# Fitting a minibinder to a Brevibacterium DUF3263 protein

A lone histidine sits near the start of a helix in the target, a DUF3263 domain-containing protein from an unclassified Brevibacterium. Beside it lies a leucine-rich surface edged with charged side chains.

Target sequence: MVPGTVNELSAHDRLILVLEKTALSAAAREELCRRINLPVEKYTVVLEGLVDTDAAYSYAPDVVDRVRR

Starting binder, 86 residues: RRRRRKRRLRRFLIRLLRAILRRVRDRDAEEFARFKKIVEEDYDLIEELSVRELEFAAYFFFRLLAERGDPDIFRRFERRFRRIIR

All structures and binding outcomes here are computed predictions, not laboratory measurements. Each mutant is built on the working design, the best binder so far, and mutations are always in the binder. The starting design has no reliable predicted placement on the target.

## Mutant 1

With Arg52 to Val and Ala57 to Phe, both in helix 3, the interface is predicted to become weaker. Both add hydrophobic surface, but neither version of the binder docks reliably, so contacts cannot explain the result. Both are discarded.

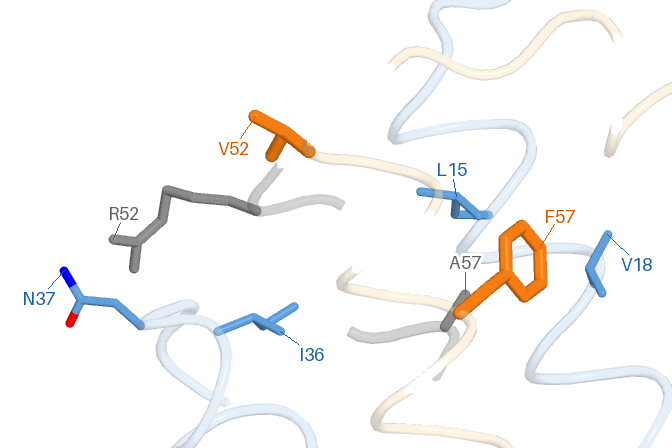
Arg52 to Val and Ala57 to Phe, with old side chains gray, new ones orange, and target Leu15, Val18, Ile36 and Asn37 blue. These views use one predicted model apiece and draw its polar contacts as dashes; the text counts only contacts that most of the models share.

## Mutant 2

Should Glu41 to Gln and Phe56 to Tyr be adopted, the target is expected to be held more weakly. Helix 2 loses a charge and helix 3 gains a hydroxyl. Placement remains too uncertain to suggest a cause, and the starting design stays.

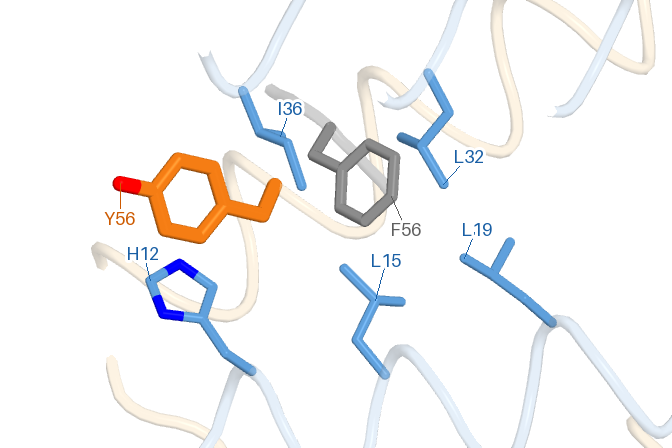
Phe56 to Tyr, with target His12, Leu15, Leu19, Leu32 and Ile36.

## Mutant 3

If Asp42 to Val and Arg63 to Leu go ahead, the working design is predicted to be outperformed. A definite pose appears: Leu63 in helix 3 rests against target Glu31 and Leu32, while Val42 in helix 2 grazes target Val18. Trading charges for nonpolar side chains probably suits this greasy surface, though neither mutation is tested alone. Both are kept.

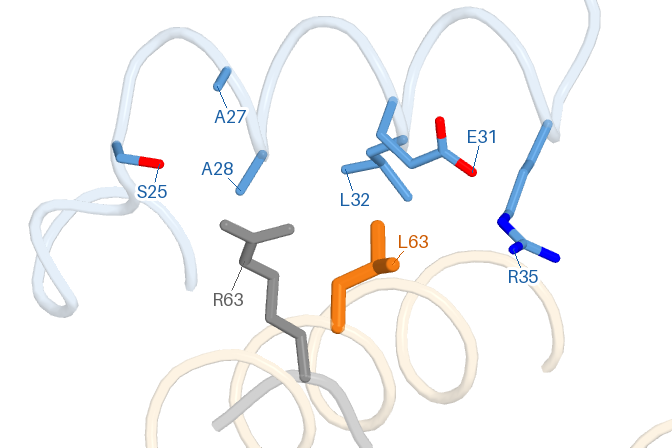
Arg63 to Leu, with target Ala28, Glu31, Leu32 and Arg35.

## Mutant 4

Carrying Tyr59 to Phe in helix 3, the binder is about unchanged in predicted binding. The ring still lies against target Arg35 and Ile36 and now reaches target Leu32, so the hydroxyl seems dispensable. The working design retains Tyr59.

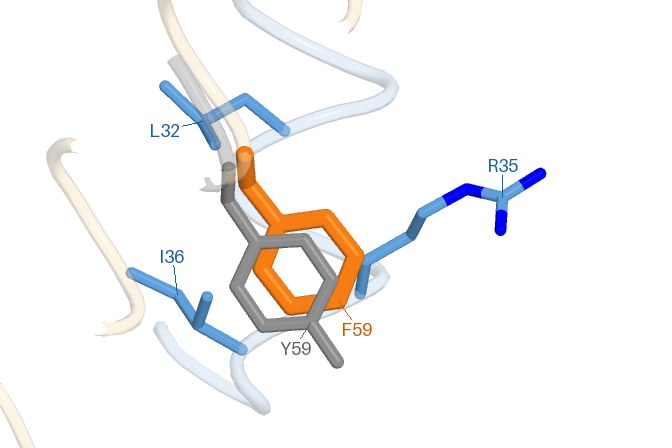
Tyr59 to Phe, with target Leu32, Arg35 and Ile36.

## Mutant 5

Judged against the working design, the mutant with Ala57 to Phe and Glu67 to Tyr has a far looser predicted hold. Before, these helix 3 residues touch target Leu15 and hydrogen-bond to target Ser25, respectively; afterward, no dependable pose remains. Crowding at position 57 is plausible, but either mutation could be responsible. Both are dropped.

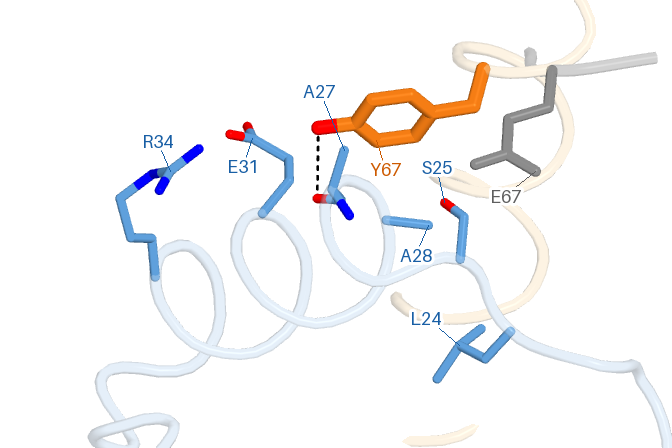
Glu67 to Tyr, with target Leu24, Ser25, Ala28 and Glu31.

## Mutant 6

Consider Glu53 to Ser and Ala66 to Arg, both in helix 3. Together they help predicted binding. Where Glu53 only leans on target His12, the shorter serine forms a hydrogen bond. Arg66 makes a salt bridge with target Glu31, whereas alanine has no steady partner. Binder Phe56 also gains contact with target His12 and Tyr43. Either mutation may contribute, and both carry forward.

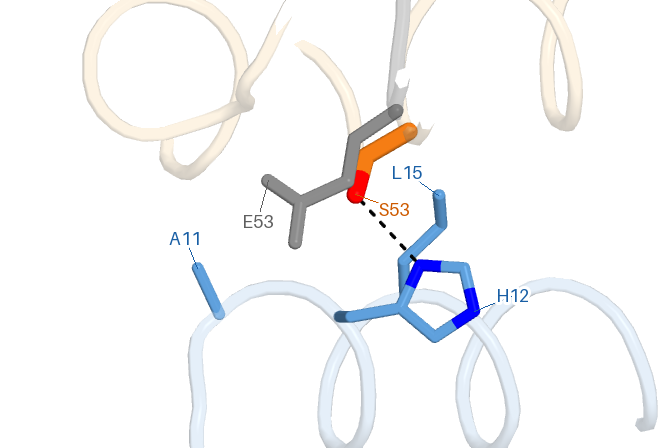
Glu53 to Ser, with target Ala11, His12 and Leu15.

## Mutant 7

Under Tyr59 to Lys and Leu64 to Lys, the modelled interface becomes neither stronger nor weaker. Position 59 trades packing against target Leu32, Arg35 and Ile36 for a hydrogen bond to the Arg35 backbone. Lys64 keeps touching target Leu24 and adds hydrogen bonds to target Thr22 and Ala23. The polar gains may simply offset lost packing. Neither is kept.

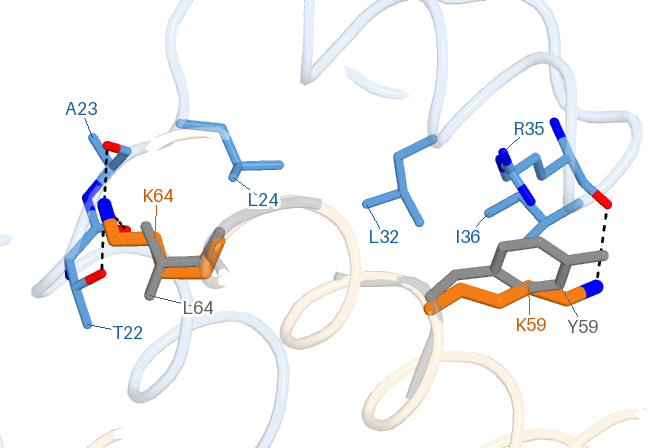
Tyr59 to Lys and Leu64 to Lys, with target Thr22, Ala23, Leu24 and Arg35.

## Mutant 8

Should Val42 to Pro and Ala57 to Leu be adopted, a weaker hold is predicted. The positions still meet target Val18 and Leu15, respectively, but binder Phe61 loses target Leu19 and binder Leu63 loses target Glu31. Proline may distort helix 2, or leucine may wedge helix 3 away. Both are set aside.

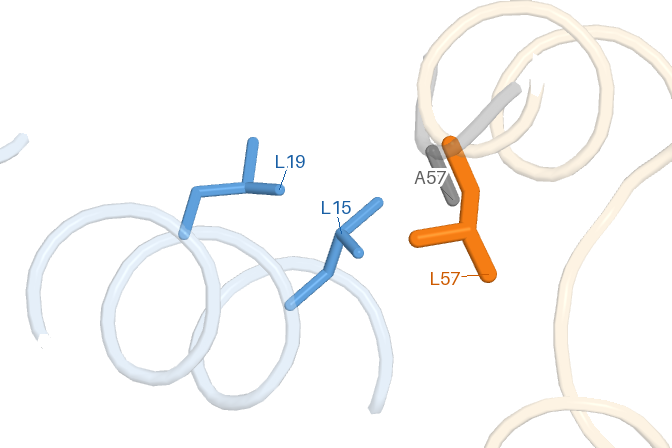
Ala57 to Leu, with target Leu15 and Leu19.

## Mutant 9

If Phe56 to Tyr and Ile85 to Thr go ahead, the mutant is expected to outperform the working design. The ring at 56 leaves target Tyr43 but stays against target His12, Leu15, Leu19, Leu32 and Ile36, and its hydroxyl hydrogen-bonds to target Arg29. Position 85 in helix 4 has no steady contact either way.

Both are kept, and the credit cannot be divided. Tyr56 also appears in mutant 2, so its background or companion mutation seems to matter.

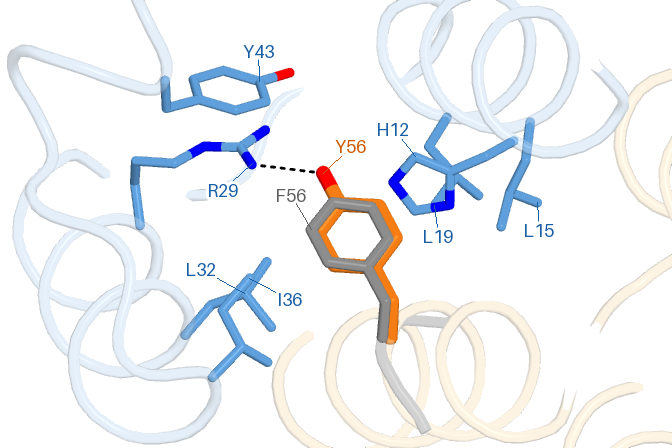
Phe56 to Tyr, with target His12, Leu19, Arg29, Leu32 and Tyr43.

## Mutant 10

Carrying Leu45 to Trp in helix 2, the binder is impaired in predicted binding. Tryptophan preserves leucine's contacts with target Arg14 and Leu15, reaches target Val18 and hydrogen-bonds to the target's own Tyr59. These gains do not explain the decline, though the large ring may fit awkwardly. Leu45 stays.

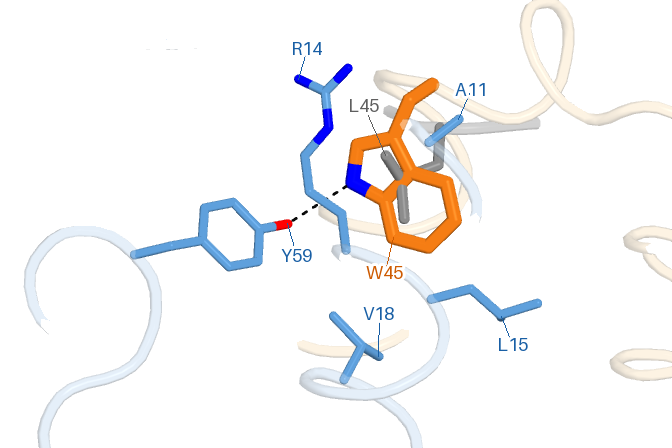
Leu45 to Trp, with target Arg14, Leu15, Val18 and Tyr59.

## Mutant 11

Compared with the working design, the Arg1 to Ser mutant has a firmer computed hold. Neither residue at this terminal loop position steadily touches the target, so the contacts offer no explanation. Ser1 joins the working design.

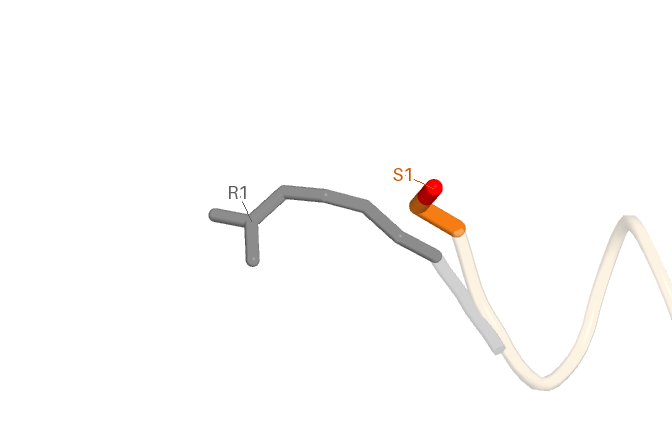
Arg1 to Ser, with no target residue close enough to draw.

## Mutant 12

Now take Leu45 to Ile. It leaves predicted binding about the same. Both isomers lie against target Arg14 and Leu15, suggesting that a medium-sized aliphatic side chain suffices, however it branches. Leucine remains.

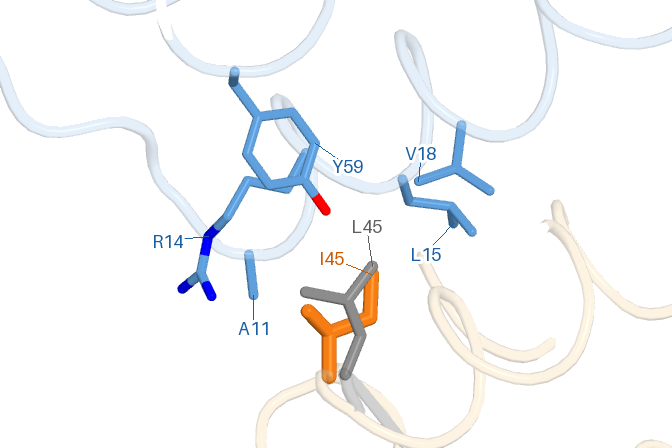
Leu45 to Ile, with target Ala11, Arg14, Leu15 and Val18.

## Mutant 13

With Phe60 to Val in helix 3, the predicted interface is about as strong as before. Valine retains target Leu19 and Leu32 but gives up target Thr22 and Leu24. Hydrogen bonds from binder Tyr56 to target Arg29 and binder Glu67 to target Ser25 disappear. New contacts may compensate, including a hydrogen bond from binder Arg34 to the backbone of target Lys21. Phe60 stays.

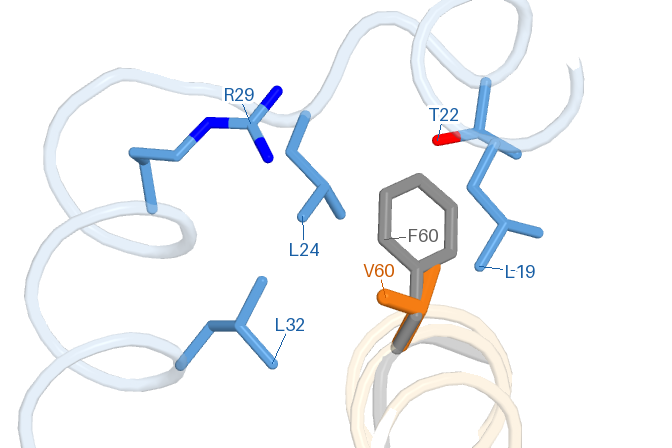
Phe60 to Val, with target Leu19, Thr22, Leu24 and Leu32.

## Mutant 14

Should Ser53 to Gln and Phe60 to Ile be adopted, the target is predicted to be held far more weakly. Gln53 still hydrogen-bonds to target His12 and adds target Leu15, while Ile60 loses only target Thr22. The hydrogen bonds lost in mutant 13 vanish again, and binder Leu63 leaves target Glu31. Since valine is tolerated at 60, the longer glutamine is a suspect, but it is not isolated. Neither is retained.

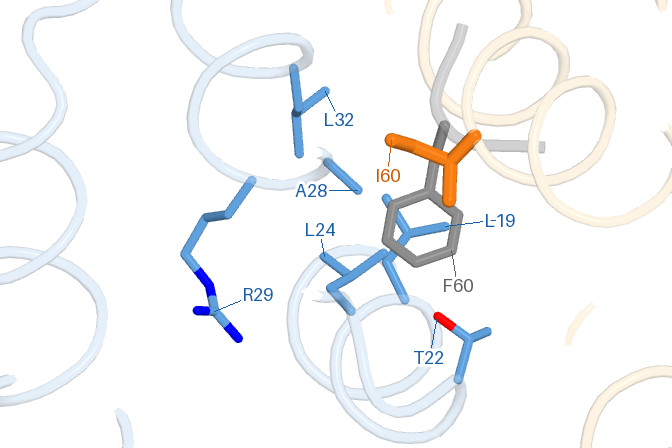
Phe60 to Ile, with target Leu19, Thr22, Leu24 and Leu32.

## Mutant 15

If Phe77 to Leu goes ahead, the working design is roughly matched in predicted binding. This helix 4 position makes no lasting target contact with either side chain, which probably explains the indifference. Phe77 remains.

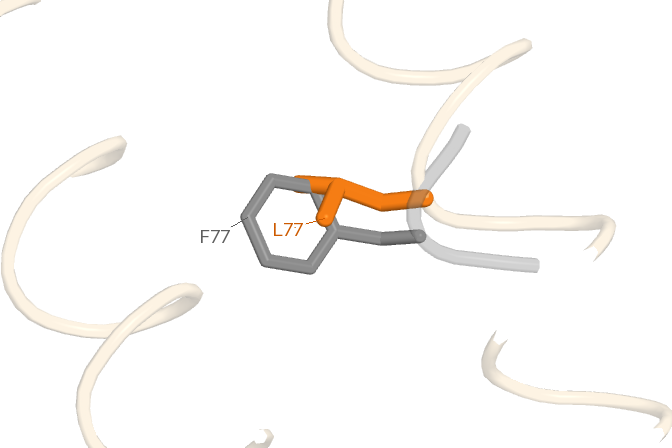
Phe77 to Leu, with no target residue near enough to show.

## Mutant 16

Carrying Ala29 to Arg and Ser53 to Glu, the binder is predicted to bind less well. Binder position 29 in helix 2 has no steady target contact before or after. Glu53 touches target His12 but lacks serine's hydrogen bond, and binder Tyr56 loses that histidine. This fits a preference for serine, although an indirect effect of the arginine remains possible. Both are discarded.

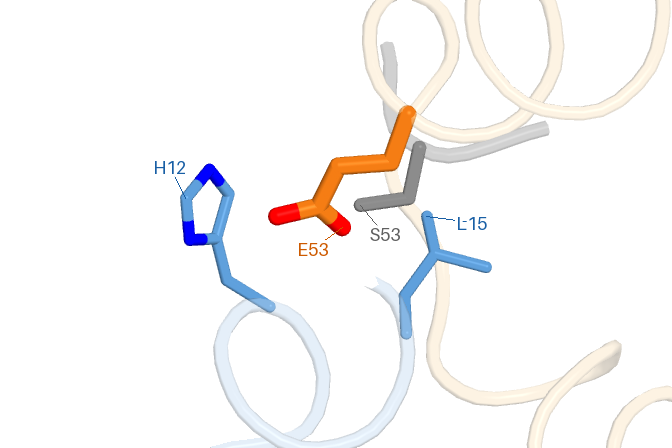
Ser53 to Glu, with target His12 and Leu15.

## Mutant 17

Judged against the working design, the mutant with Ile38 to Lys and Leu64 to Phe has a looser modelled hold. In helix 2, position 38 exchanges packing against target Lys21 and Thr22 for a hydrogen bond to that threonine. Position 64 shifts from target Leu24 to Thr22. Lost packing or repulsion from target Lys21 could be the cause. Neither carries forward.

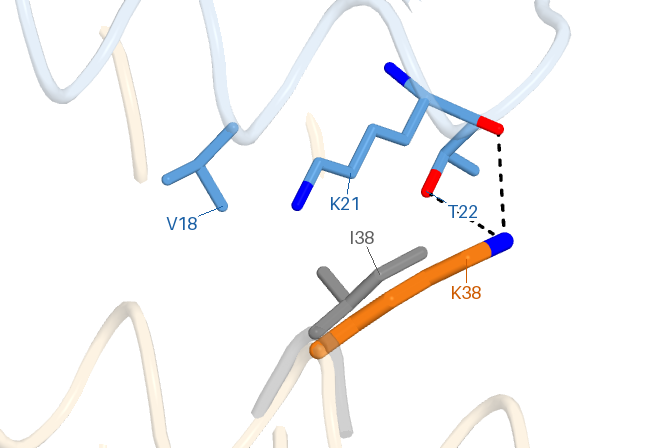
Ile38 to Lys, with target Val18, Lys21 and Thr22.

## Mutant 18

Let's look at Glu48 to His and Arg68 to Asn. Together they hardly change predicted binding. Position 48 in helix 2 gives up its salt bridge with target Arg14 and just brushes target Ala11, while position 68 in helix 3 loses a glancing contact with target Thr22. The salt bridge therefore seems nonessential. The working design stands.

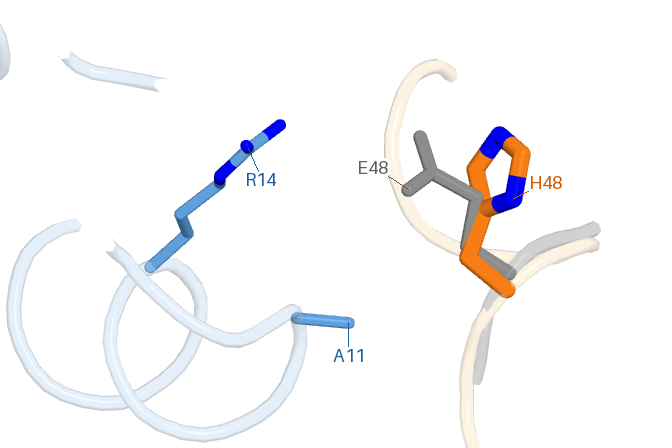
Glu48 to His, with target Ala11 and Arg14.

## Mutant 19

Under Tyr56 to Asn, the interface is predicted to become far weaker. Asparagine touches only target Ile36, abandoning target His12, Leu15, Leu19 and Leu32 and the hydrogen bond to target Arg29. Binder Ser53 also loses its hydrogen bond to target His12, and binder Tyr59 leaves target Leu32. A small amide probably cannot fill the hydrophobic space the ring occupies. Tyr56 stays.

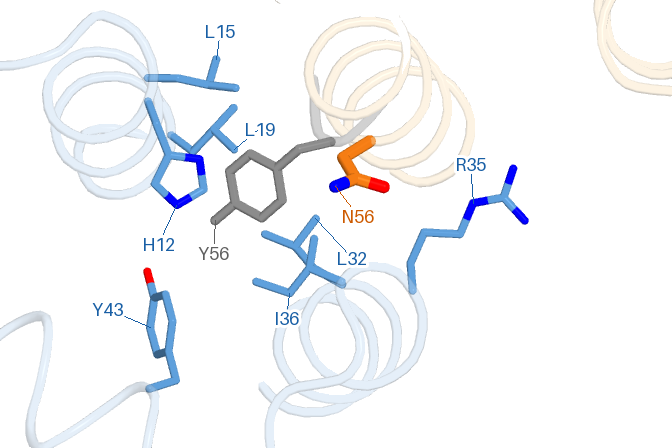
Tyr56 to Asn, with target His12, Leu15, Leu19, Leu32 and Ile36.

## The final design

The best design overall is mutant 11: SRRRRKRRLRRFLIRLLRAILRRVRDRDAEEFARFKKIVEEVYDLIEELSVRSLEYAAYFFFLLLRERGDPDIFRRFERRFRRITR

It combines Arg1 to Ser, Asp42 to Val, Glu53 to Ser, Phe56 to Tyr, Arg63 to Leu, Ala66 to Arg and Ile85 to Thr, and its predicted binding is far better than the starting design's.

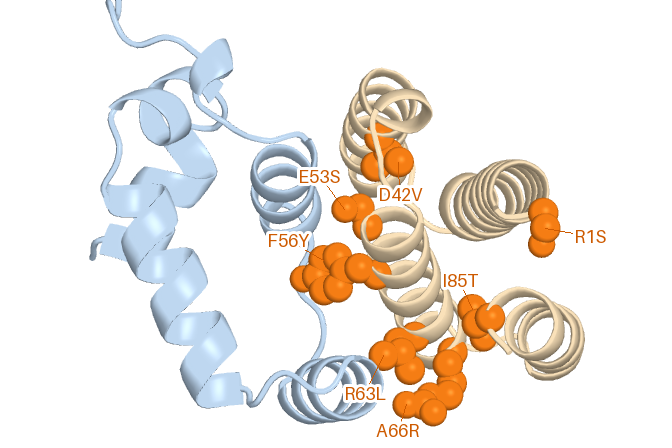
The final complex, with the target pale blue, the binder pale orange and side chains that differ from the start as orange spheres.

## What this target wants

The predictions favor a hydrophobic face on binder helix 3, covering target Leu15, Leu19, Leu32 and Ile36. An aromatic ring at 56 has the clearest support. Around it sit a small alanine at 57, phenylalanine or valine at 60, and leucine at 63. On helix 2, they favor leucine or isoleucine at 45 and, from paired mutations, aliphatic residues at 38 and 42.

At the edges, the favored combination is serine at 53 for target His12 and arginine at 66 for target Glu31, while binder positions 48 and 59 appear more forgiving.

The predictions argue against asparagine at 56 and tryptophan at 45. Less certainly, because the mutations come in pairs, they disfavor bulk at 57, longer side chains at 53, proline at 42 and lysine at 38.